# Which swaps suit an antibody Fv against a thioesterase-like protein?

The target is a bacterial fluoroacetyl-CoA-specific thioesterase-like domain-containing protein, whose residues carry no prefix: MRPGLKVGLTVDMPARVERHMKPHLQGQVKHPLYATWAMVYHMETVSRMLLAPYLEAHEEAVGGGVLVKHLRPARVGAPLHVVARLVRVRGGRVYTRTEVHSRGRKLGEGSVLQVVMTRSRFAKLLKEAR

The starting Fv has heavy (H:) and light (L:) chains, each numbered sequentially: VH: QVQLQESGPGLVKPSETLSLTCTVSGFGNHILPMHWVRQAPGKGLEWLGVINMFGETKYNTPFTSRLTISVDTSKNQFSLKLSSVTAADTAVYYCARNREFYFAHWGQGTLVTVSS VL: EIVLTQSPDFQSVTPKEKVTITCRASQSVEEDLHWYQQKPDQSPKLLIKHANELDSGIPSRFSGSGSGTDFTLTINSLEAEDAATYYCQQQYGSPATFGQGTKLEIK

This is the structural model for those sequences.
Amino acid sequence: MRPGLKVGLTVDMPARVERHMKPHLQGQVKHPLYATWAMVYHMETVSRMLLAPYLEAHEEAVGGGVLVKHLRPARVGAPLHVVARLVRVRGGRVYTRTEVHSRGRKLGEGSVLQVVMTRSRFAKLLKEAR
Amino acid sequence: QVQLQESGPGLVKPSETLSLTCTVSGFGNHILPMHWVRQAPGKGLEWLGVINMFGETKYNTPFTSRLTISVDTSKNQFSLKLSSVTAADTAVYYCARNREFYFAHWGQGTLVTVSS
Amino acid sequence: EIVLTQSPDFQSVTPKEKVTITCRASQSVEEDLHWYQQKPDQSPKLLIKHANELDSGIPSRFSGSGSGTDFTLTINSLEAEDAATYYCQQQYGSPATFGQGTKLEIK
Repeated sequence: MRPGLKVGLTVDMPARVERHMKPHLQGQVKHPLYATWAMVYHMETVSRMLLAPYLEAHEEAVGGGVLVKHLRPARVGAPLHVVARLVRVRGGRVYTRTEVHSRGRKLGEGSVLQVVMTRSRFAKLLKEAR
Repeated sequence: QVQLQESGPGLVKPSETLSLTCTVSGFGNHILPMHWVRQAPGKGLEWLGVINMFGETKYNTPFTSRLTISVDTSKNQFSLKLSSVTAADTAVYYCARNREFYFAHWGQGTLVTVSS
Repeated sequence: EIVLTQSPDFQSVTPKEKVTITCRASQSVEEDLHWYQQKPDQSPKLLIKHANELDSGIPSRFSGSGSGTDFTLTINSLEAEDAATYYCQQQYGSPATFGQGTKLEIK
């Protein structure tokens, strides 16, 4: 990883609750509300935005885990402010704390783990996957 | 606090390339994506384009053939190049930070005059 | 492209009076309409976000209202320092666009 990836680094991303970002649950729910799975998508996206400039050409990063608390609802169409802050880097593991806000209210918070490895090691993991 | 500062030559000759830099102080703060906006003397505000941390850009349609916006994340610097300038490109140029689709922070602006 | 049309272009006003500036969008921007103040030789300053939310530190004499296509900025008791040009802005659609501006001057 390139130099400059240090604790306290913060990235934010504007986003909007798109129509498809509502709960689906195999058709069981049709609420016009911001779904938790879409919040997870936003938290992973902003965390990748933080990490990506520091990956070298021979490196790849994959998701290692996500924790999310969905604190408040928002409607489809709502403007969002998604934030990631680097809290820890350890042995190729990159941990971010994430938040999603809309109009001054925190909608959710979470943590994201990304795992950085060489492309050769990634290729080896792909062979082991079915 | 995060501060934005535009810099570059104040005078550019017609047909040449206007080149500007936006420097962000307070590194590690909430600065992305970065937008460029300009204002001709006595005129309104005109959005030029935006760049994200991945280097992906979106340009306002009239500028797509002449405008290049770039980022050097190692220097926390954003750059704008506008080619083939005319007197119509004389303006104050701003970099600005967008939040929830409004511009929360603006640089002080830098005047660029296109003249022979 | 979403066109924002402000009215009036210019207004000469007396201190303590109520001032109303309108912004009309060519298509719905829901509540995503924002207002800025710009004084001579200064950068724009955010006043109101999302139609009606005052930005931090903005005096309570400023307010905003509207949704869809029709929006209003109100200055309830004008002060001399409020002489400026006012802009509405949207980025509900791409590209981001600004109204043409409304210049307020003190009589």

All structures and changes in binding described here are computed predictions, and none is measured in the lab.

## H:N29A, H:L32K and H:F101I

What happens when H:N29A and H:L32K in CDR-H1 join H:F101I in CDR-H3?

Prediction: The modelled interaction gets much weaker. H:N29 and H:L32 only graze the target, whereas H:F101 rests against A15, R16 and P79. Losing that ring is the likeliest cause, but the mutant has no reliable pose to inspect.

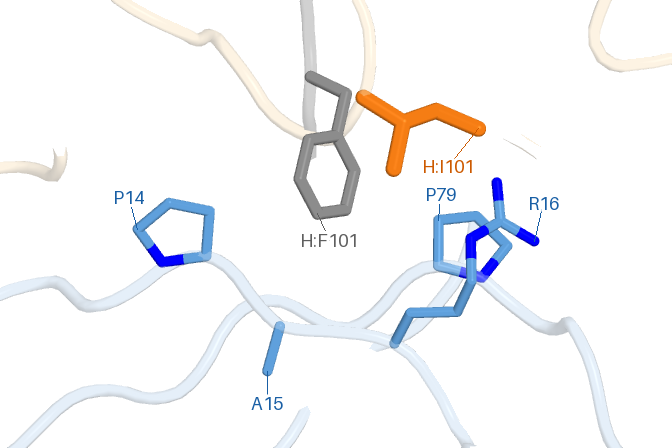
H:F101I near target P14, A15, R16 and P79, with the old side chain gray, the new one orange and target residues blue. Throughout, dashed lines are the polar contacts of just the one model drawn; the text goes by what most predictions agree on, which may be fewer bonds.

## H:H30F and L:E31D

How does the Fv respond to H:H30F together with L:E31D in CDR-L1?

Prediction: The pair is predicted to be strongly deleterious. H:H30 lies against T10, and L:E31 forms a salt bridge with R103. The mutant cannot be placed with confidence; perhaps the shorter aspartate reaches R103 poorly, or phenylalanine suits a polar site badly.

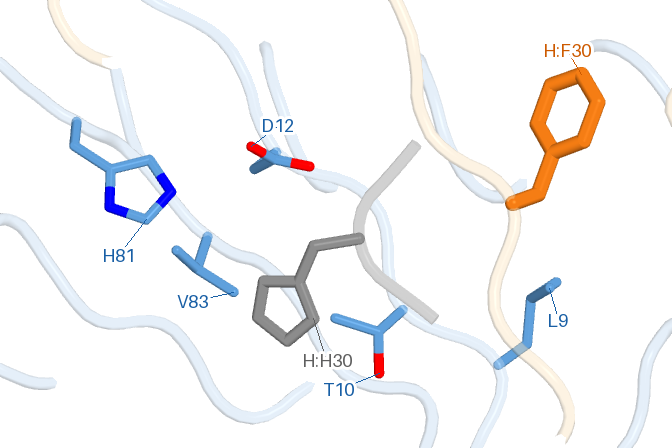
H:H30F, overlaid on the parent's pose, near target T10, D12 and H81.

## H:H30R, H:L32I and H:R99A

What follows from combining H:H30R and H:L32I with H:R99A in CDR-H3?

Prediction: The modelled interaction weakens, and no dependable pose emerges. Alanine is probably too short to replace the packing of H:R99 against H81, although the CDR-H1 swaps beside T10 and D12 could also contribute.

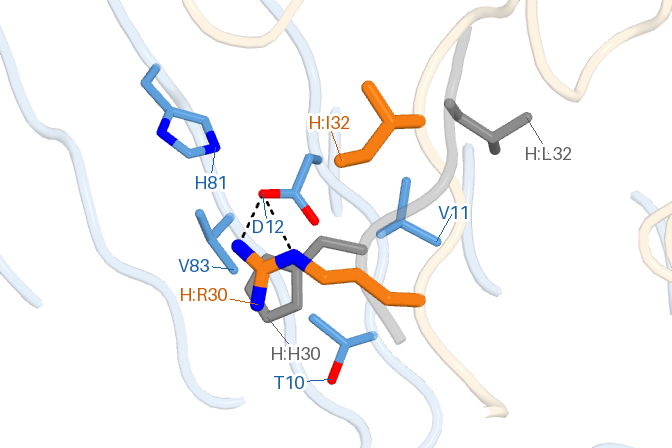
H:H30R and H:L32I beside target T10, V11 and D12.

## H:I31V and H:N98V

What do two valines, H:I31V in CDR-H1 and H:N98V in CDR-H3, do?

Prediction: Together they are predicted to be deleterious, leaving the pose uncertain. H:I31 only brushes D12, as H:N98 does P14, so the contacts do not explain the loss.

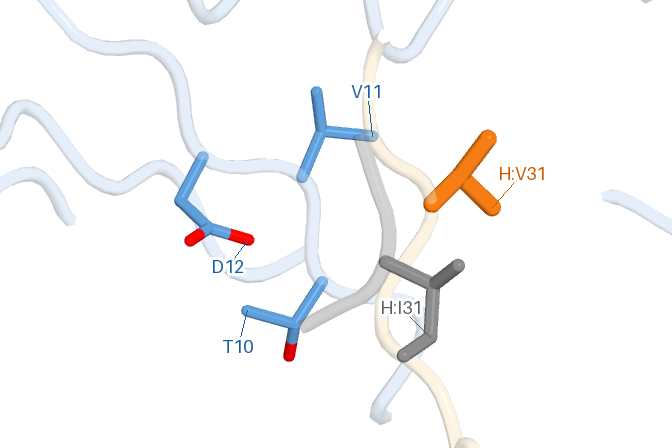
H:I31V alongside target T10, V11 and D12.

## H:H30R and L:Y92W

What if H:H30R is paired with L:Y92W in CDR-L3?

Prediction: The modelled interaction gets stronger, and this mutant becomes the parent sequence. H:R30 keeps the T10 contact and pairs its positive charge with D12, while H:N29 gains a backbone hydrogen bond to T10. L:W92 lies against R16 and G77, where tyrosine only skimmed R16. Either swap could account for the gain.

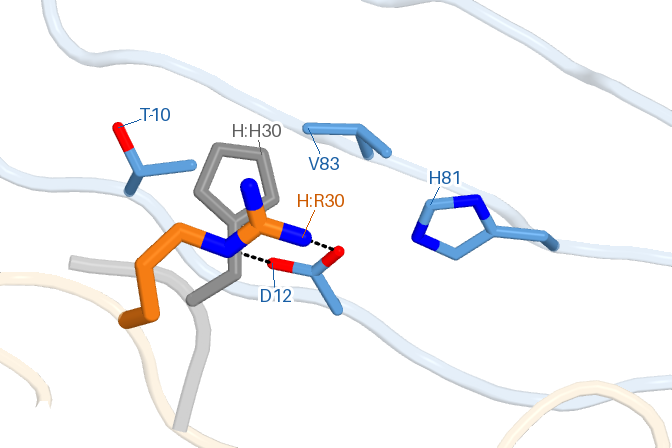
H:H30R with target T10, D12, H81 and V83.

## H:E100L and L:E31Y

What comes of replacing two glutamates, through H:E100L in CDR-H3 and L:E31Y?

Prediction: A much weaker modelled interaction results, with no trustworthy pose. H:E100 packs against L80, H81 and S102 and hydrogen-bonds to the R103 backbone, while L:E31 pairs with the R103 side chain. Leucine's side chain cannot form that hydrogen bond and tyrosine is uncharged, so both links are probably lost.

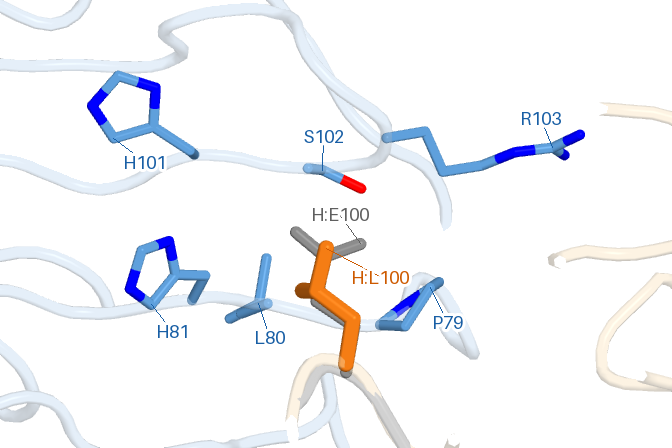
H:E100L, superimposed on the parent's pose, near target L80, H81, S102 and R103.

## H:M53P and H:F101P

How do prolines fare, with H:M53P in CDR-H2 and H:F101P?

Prediction: They are predicted to be highly deleterious, and the placement becomes unreliable. H:M53 hardly reaches M49 and P53, but H:F101 covers A15, R16 and P79. Proline removes that aromatic surface and may also distort either loop by restricting its backbone.

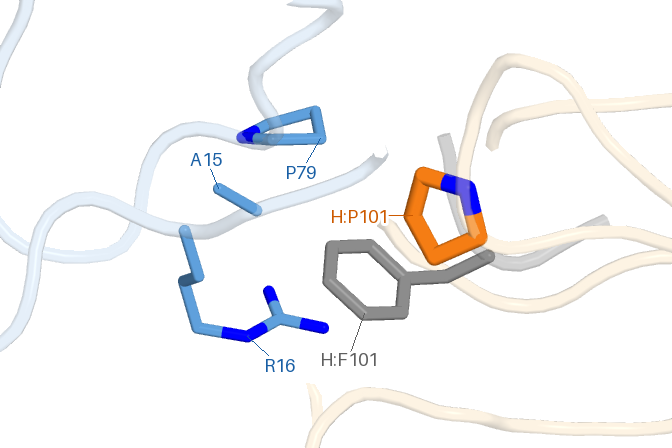
H:F101P beside target A15, R16 and P79.

## H:R30N, H:M53Y and L:H50Q

Where do H:R30N, H:M53Y and the CDR-L2 swap L:H50Q lead?

Prediction: The modelled interaction becomes far weaker, without a convincing pose. Asparagine cannot keep the salt bridge from H:R30 to D12, and glutamine lacks the ring that L:H50 sets against P79 and R103. Either loss could matter, as could the added bulk near M49.

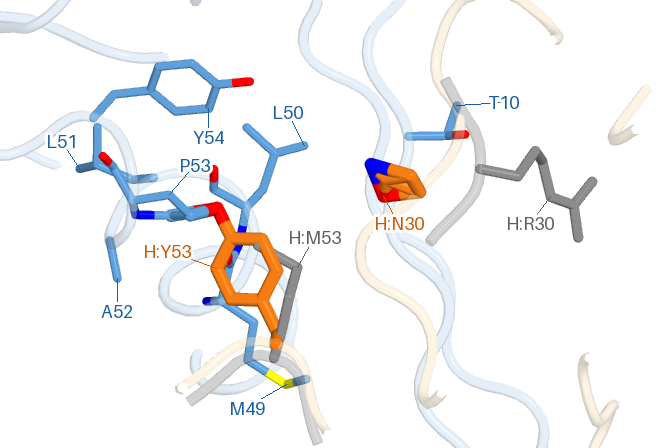
H:R30N and H:M53Y with target T10, M49, P53 and Y54.

## H:N29M, H:I31F and L:W92N

What should we expect from H:N29M, H:I31F and L:W92N?

Prediction: This trio is predicted to be severely deleterious, and its pose is unresolved. In the parent sequence, H:N29 and H:I31 bond backbone to backbone with T10 and D12. Larger hydrophobic side chains might disturb that pairing, while asparagine offers R16 and G77 less surface than L:W92.

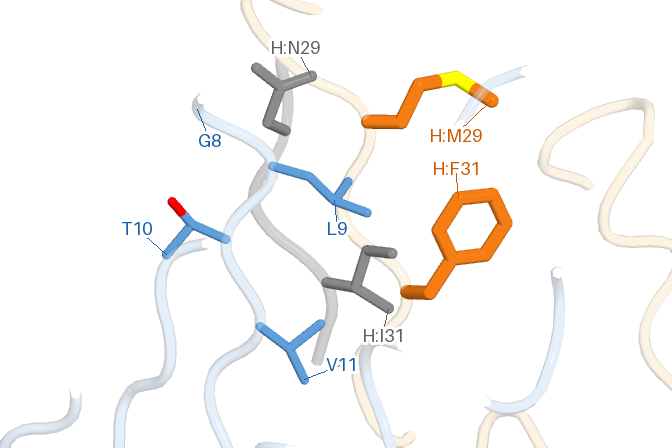
H:I31F and H:N29M, laid onto the parent's pose, along target G8, L9, T10 and V11.

## H:I31R and L:E30Q

Which way does the interaction move with H:I31R and, in CDR-L1, L:E30Q?

Prediction: It gets stronger in the model, so both swaps enter the parent sequence. H:R31 keeps the backbone bond to D12 and adds one to T10, which suggests better alignment with the target strand. L:Q30 only grazes V76 and G77. The gain comes despite a lost salt bridge between H:R99 and D12.

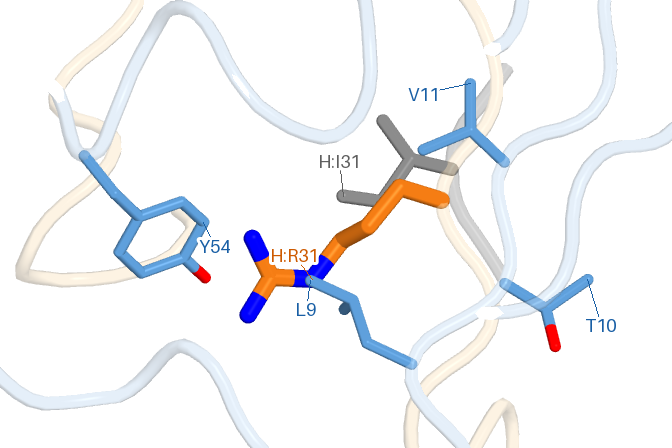
H:I31R near target L9, T10, V11 and Y54.

## H:P33M and L:Q30T

What is the effect of H:P33M in CDR-H1 plus L:Q30T?

Prediction: The combination is predicted to be deleterious. H:P33 sits against P14, which methionine scarcely reaches, and L:T30 makes no lasting contact. H:R31 also loses its backbone bond to D12, so proline may help hold the loop in shape.

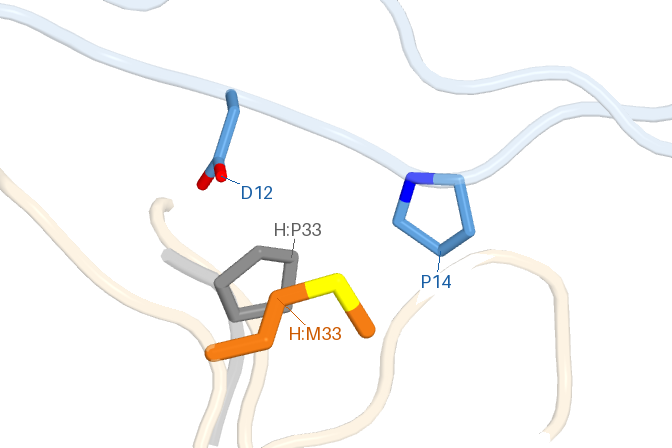
H:P33M next to target D12 and P14.

## H:P33W and L:W92Y

How about H:P33W alongside the reversion L:W92Y?

Prediction: The modelled interaction gets weaker. H:W33 reaches M13 as well as P14, yet the backbone bond from H:R31 to D12 disappears again. L:Y92 keeps R16 but lets go of G77. Both proline replacements thus point toward loop shape, though neither is tested alone.

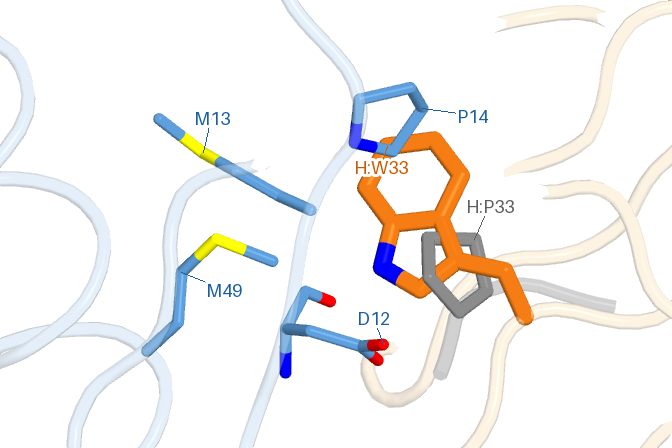
H:P33W among target D12, M13, P14 and M49.

## H:L32S, L:E53Q and L:W92Y

And what if L:W92Y accompanies H:L32S and the CDR-L2 swap L:E53Q?

Prediction: The set is predicted to be beneficial and joins the parent sequence. H:S32 meets D12 as leucine did, but offers that acid a polar neighbour. L:Q53 trades a salt bridge with R103 for a hydrogen bond to its backbone, while L:D32 gains a salt bridge to R103. L:Y92 retains R16 and G77 and adds a backbone hydrogen bond to R16, so tryptophan appears dispensable.

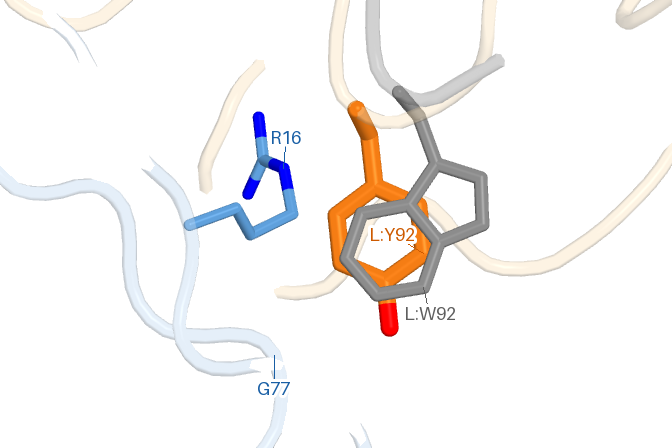
L:W92Y beside target R16 and G77.

## H:S32P and H:F101M

What do H:S32P and H:F101M do to this interface?

Prediction: They greatly weaken the modelled interaction. H:F101 spans P14, A15, R16 and P79, whereas methionine keeps only A15. H:P32 nearly loses touch with D12, and the neighbouring H:R31 loses its backbone bond there. Both the missing ring and a distorted CDR-H1 are plausible causes.

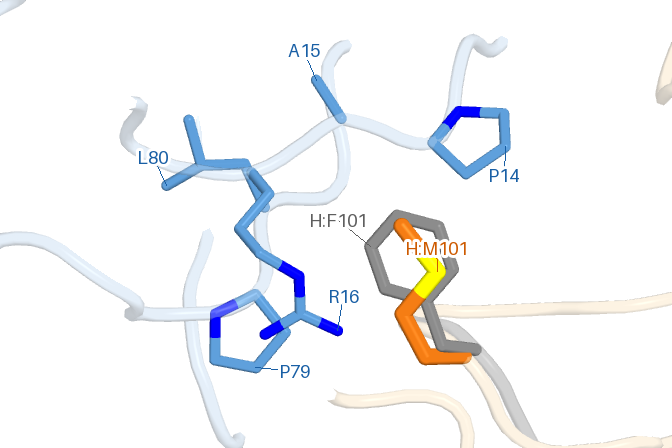
H:F101M with target P14, A15, R16 and P79.

## H:M53V and H:F54A

What happens when CDR-H2 takes smaller side chains, H:M53V and H:F54A?

Prediction: The modelled interaction strengthens, and the parent sequence takes on both swaps. H:V53 contacts V11 where methionine met M49, and H:A54 keeps M49 while giving up R48 and A52. H:S32 gains a hydrogen bond to D12. Less bulk may let the heavy chain settle better against the strand.

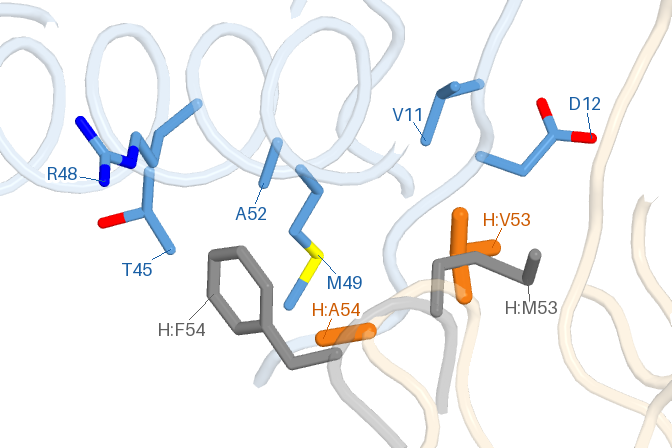
H:F54A and H:M53V near target V11, R48, M49 and A52.

## H:R30L and L:H50W

How does a mutant carrying H:R30L and L:H50W compare?

Prediction: These swaps are predicted to be deleterious. H:L30 still meets T10 but cannot form arginine's salt bridge to D12, while L:W50 keeps histidine's partners, P79 and R103. The lost charge is a reasonable suspect, even though H:R99 now pairs with D12, but L:Q30 also loses its hold on V76 and G77.

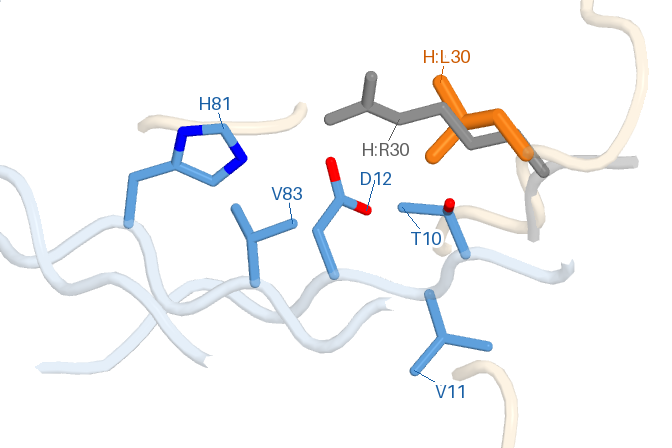
H:R30L beside target T10, V11 and D12.

## H:F101W and L:D32L

What results from H:F101W with the CDR-L1 swap L:D32L?

Prediction: The pair is predicted to be roughly neutral, and the parent sequence stays. H:W101 keeps P14 and A15 and hydrogen-bonds to the A15 backbone, but leaves R16 and P79. L:L32 packs against those two, giving up aspartate's salt bridges to R16 and R103. Gains and losses may cancel.

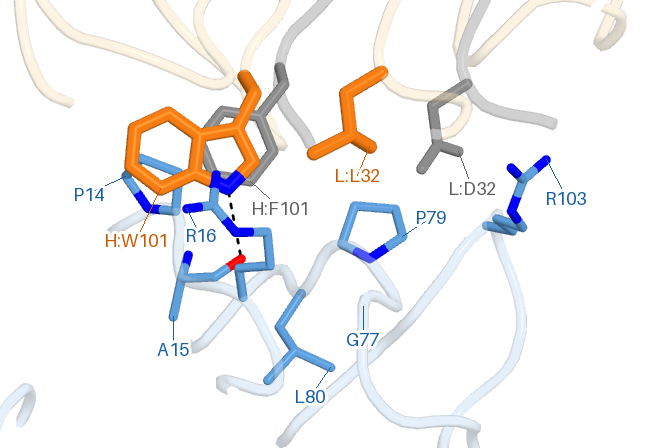
H:F101W and L:D32L among target P14, A15, R16, P79 and R103.

## What does this target want from a binder?

The best design overall carries H:H30R, H:I31R, H:L32S, H:M53V, H:F54A, L:E30Q and L:E53Q. It has a confident pose and a far stronger modelled interaction than the start: VH: QVQLQESGPGLVKPSETLSLTCTVSGFGNRRSPMHWVRQAPGKGLEWLGVINVAGETKYNTPFTSRLTISVDTSKNQFSLKLSSVTAADTAVYYCARNREFYFAHWGQGTLVTVSS VL: EIVLTQSPDFQSVTPKEKVTITCRASQSVQEDLHWYQQKPDQSPKLLIKHANQLDSGIPSRFSGSGSGTDFTLTINSLEAEDAATYYCQQQYGSPATFGQGTKLEIK

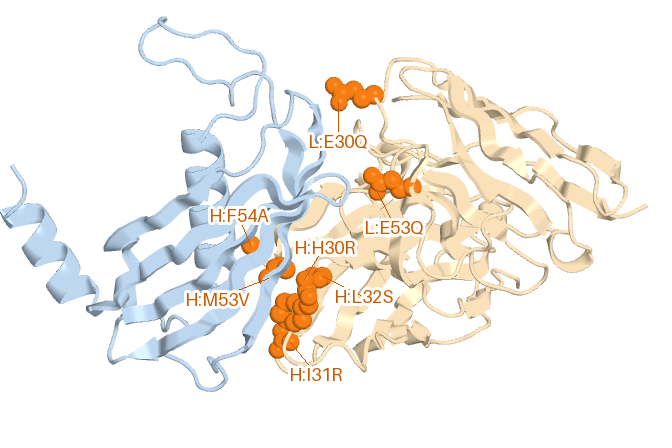
The whole final complex, with the target pale blue, the binder pale orange and side chains that differ from the start as orange spheres.

Because every mutant combines swaps, preferences at single positions are inferences. Along the target strand from L9 to P14, the predictions favor a CDR-H1 that pairs backbone to backbone through H:N29 and H:R31. They favor positive or polar partners for D12, supplied by H:R30, H:R97 and H:S32, with H:P33 against P14 and small hydrophobic residues, H:V53 and H:A54, facing V11 and M49.

The patch formed by P14, A15, R16 and P79 is modelled to prefer an aromatic ring such as H:F101, with L:Y92 covering R16 and G77. Around R103, the predictions favor acids and hydrogen-bonding groups, namely L:E31, L:D32, L:Q30, L:Q53 and H:E100, alongside the ring of L:H50. Not every salt bridge there appears essential.

They disfavor mutants that remove the aromatic ring at H:F101, replace H:P33, put proline at H:S32, or strip the charge from H:R30 or from H:E100 and L:E31 together.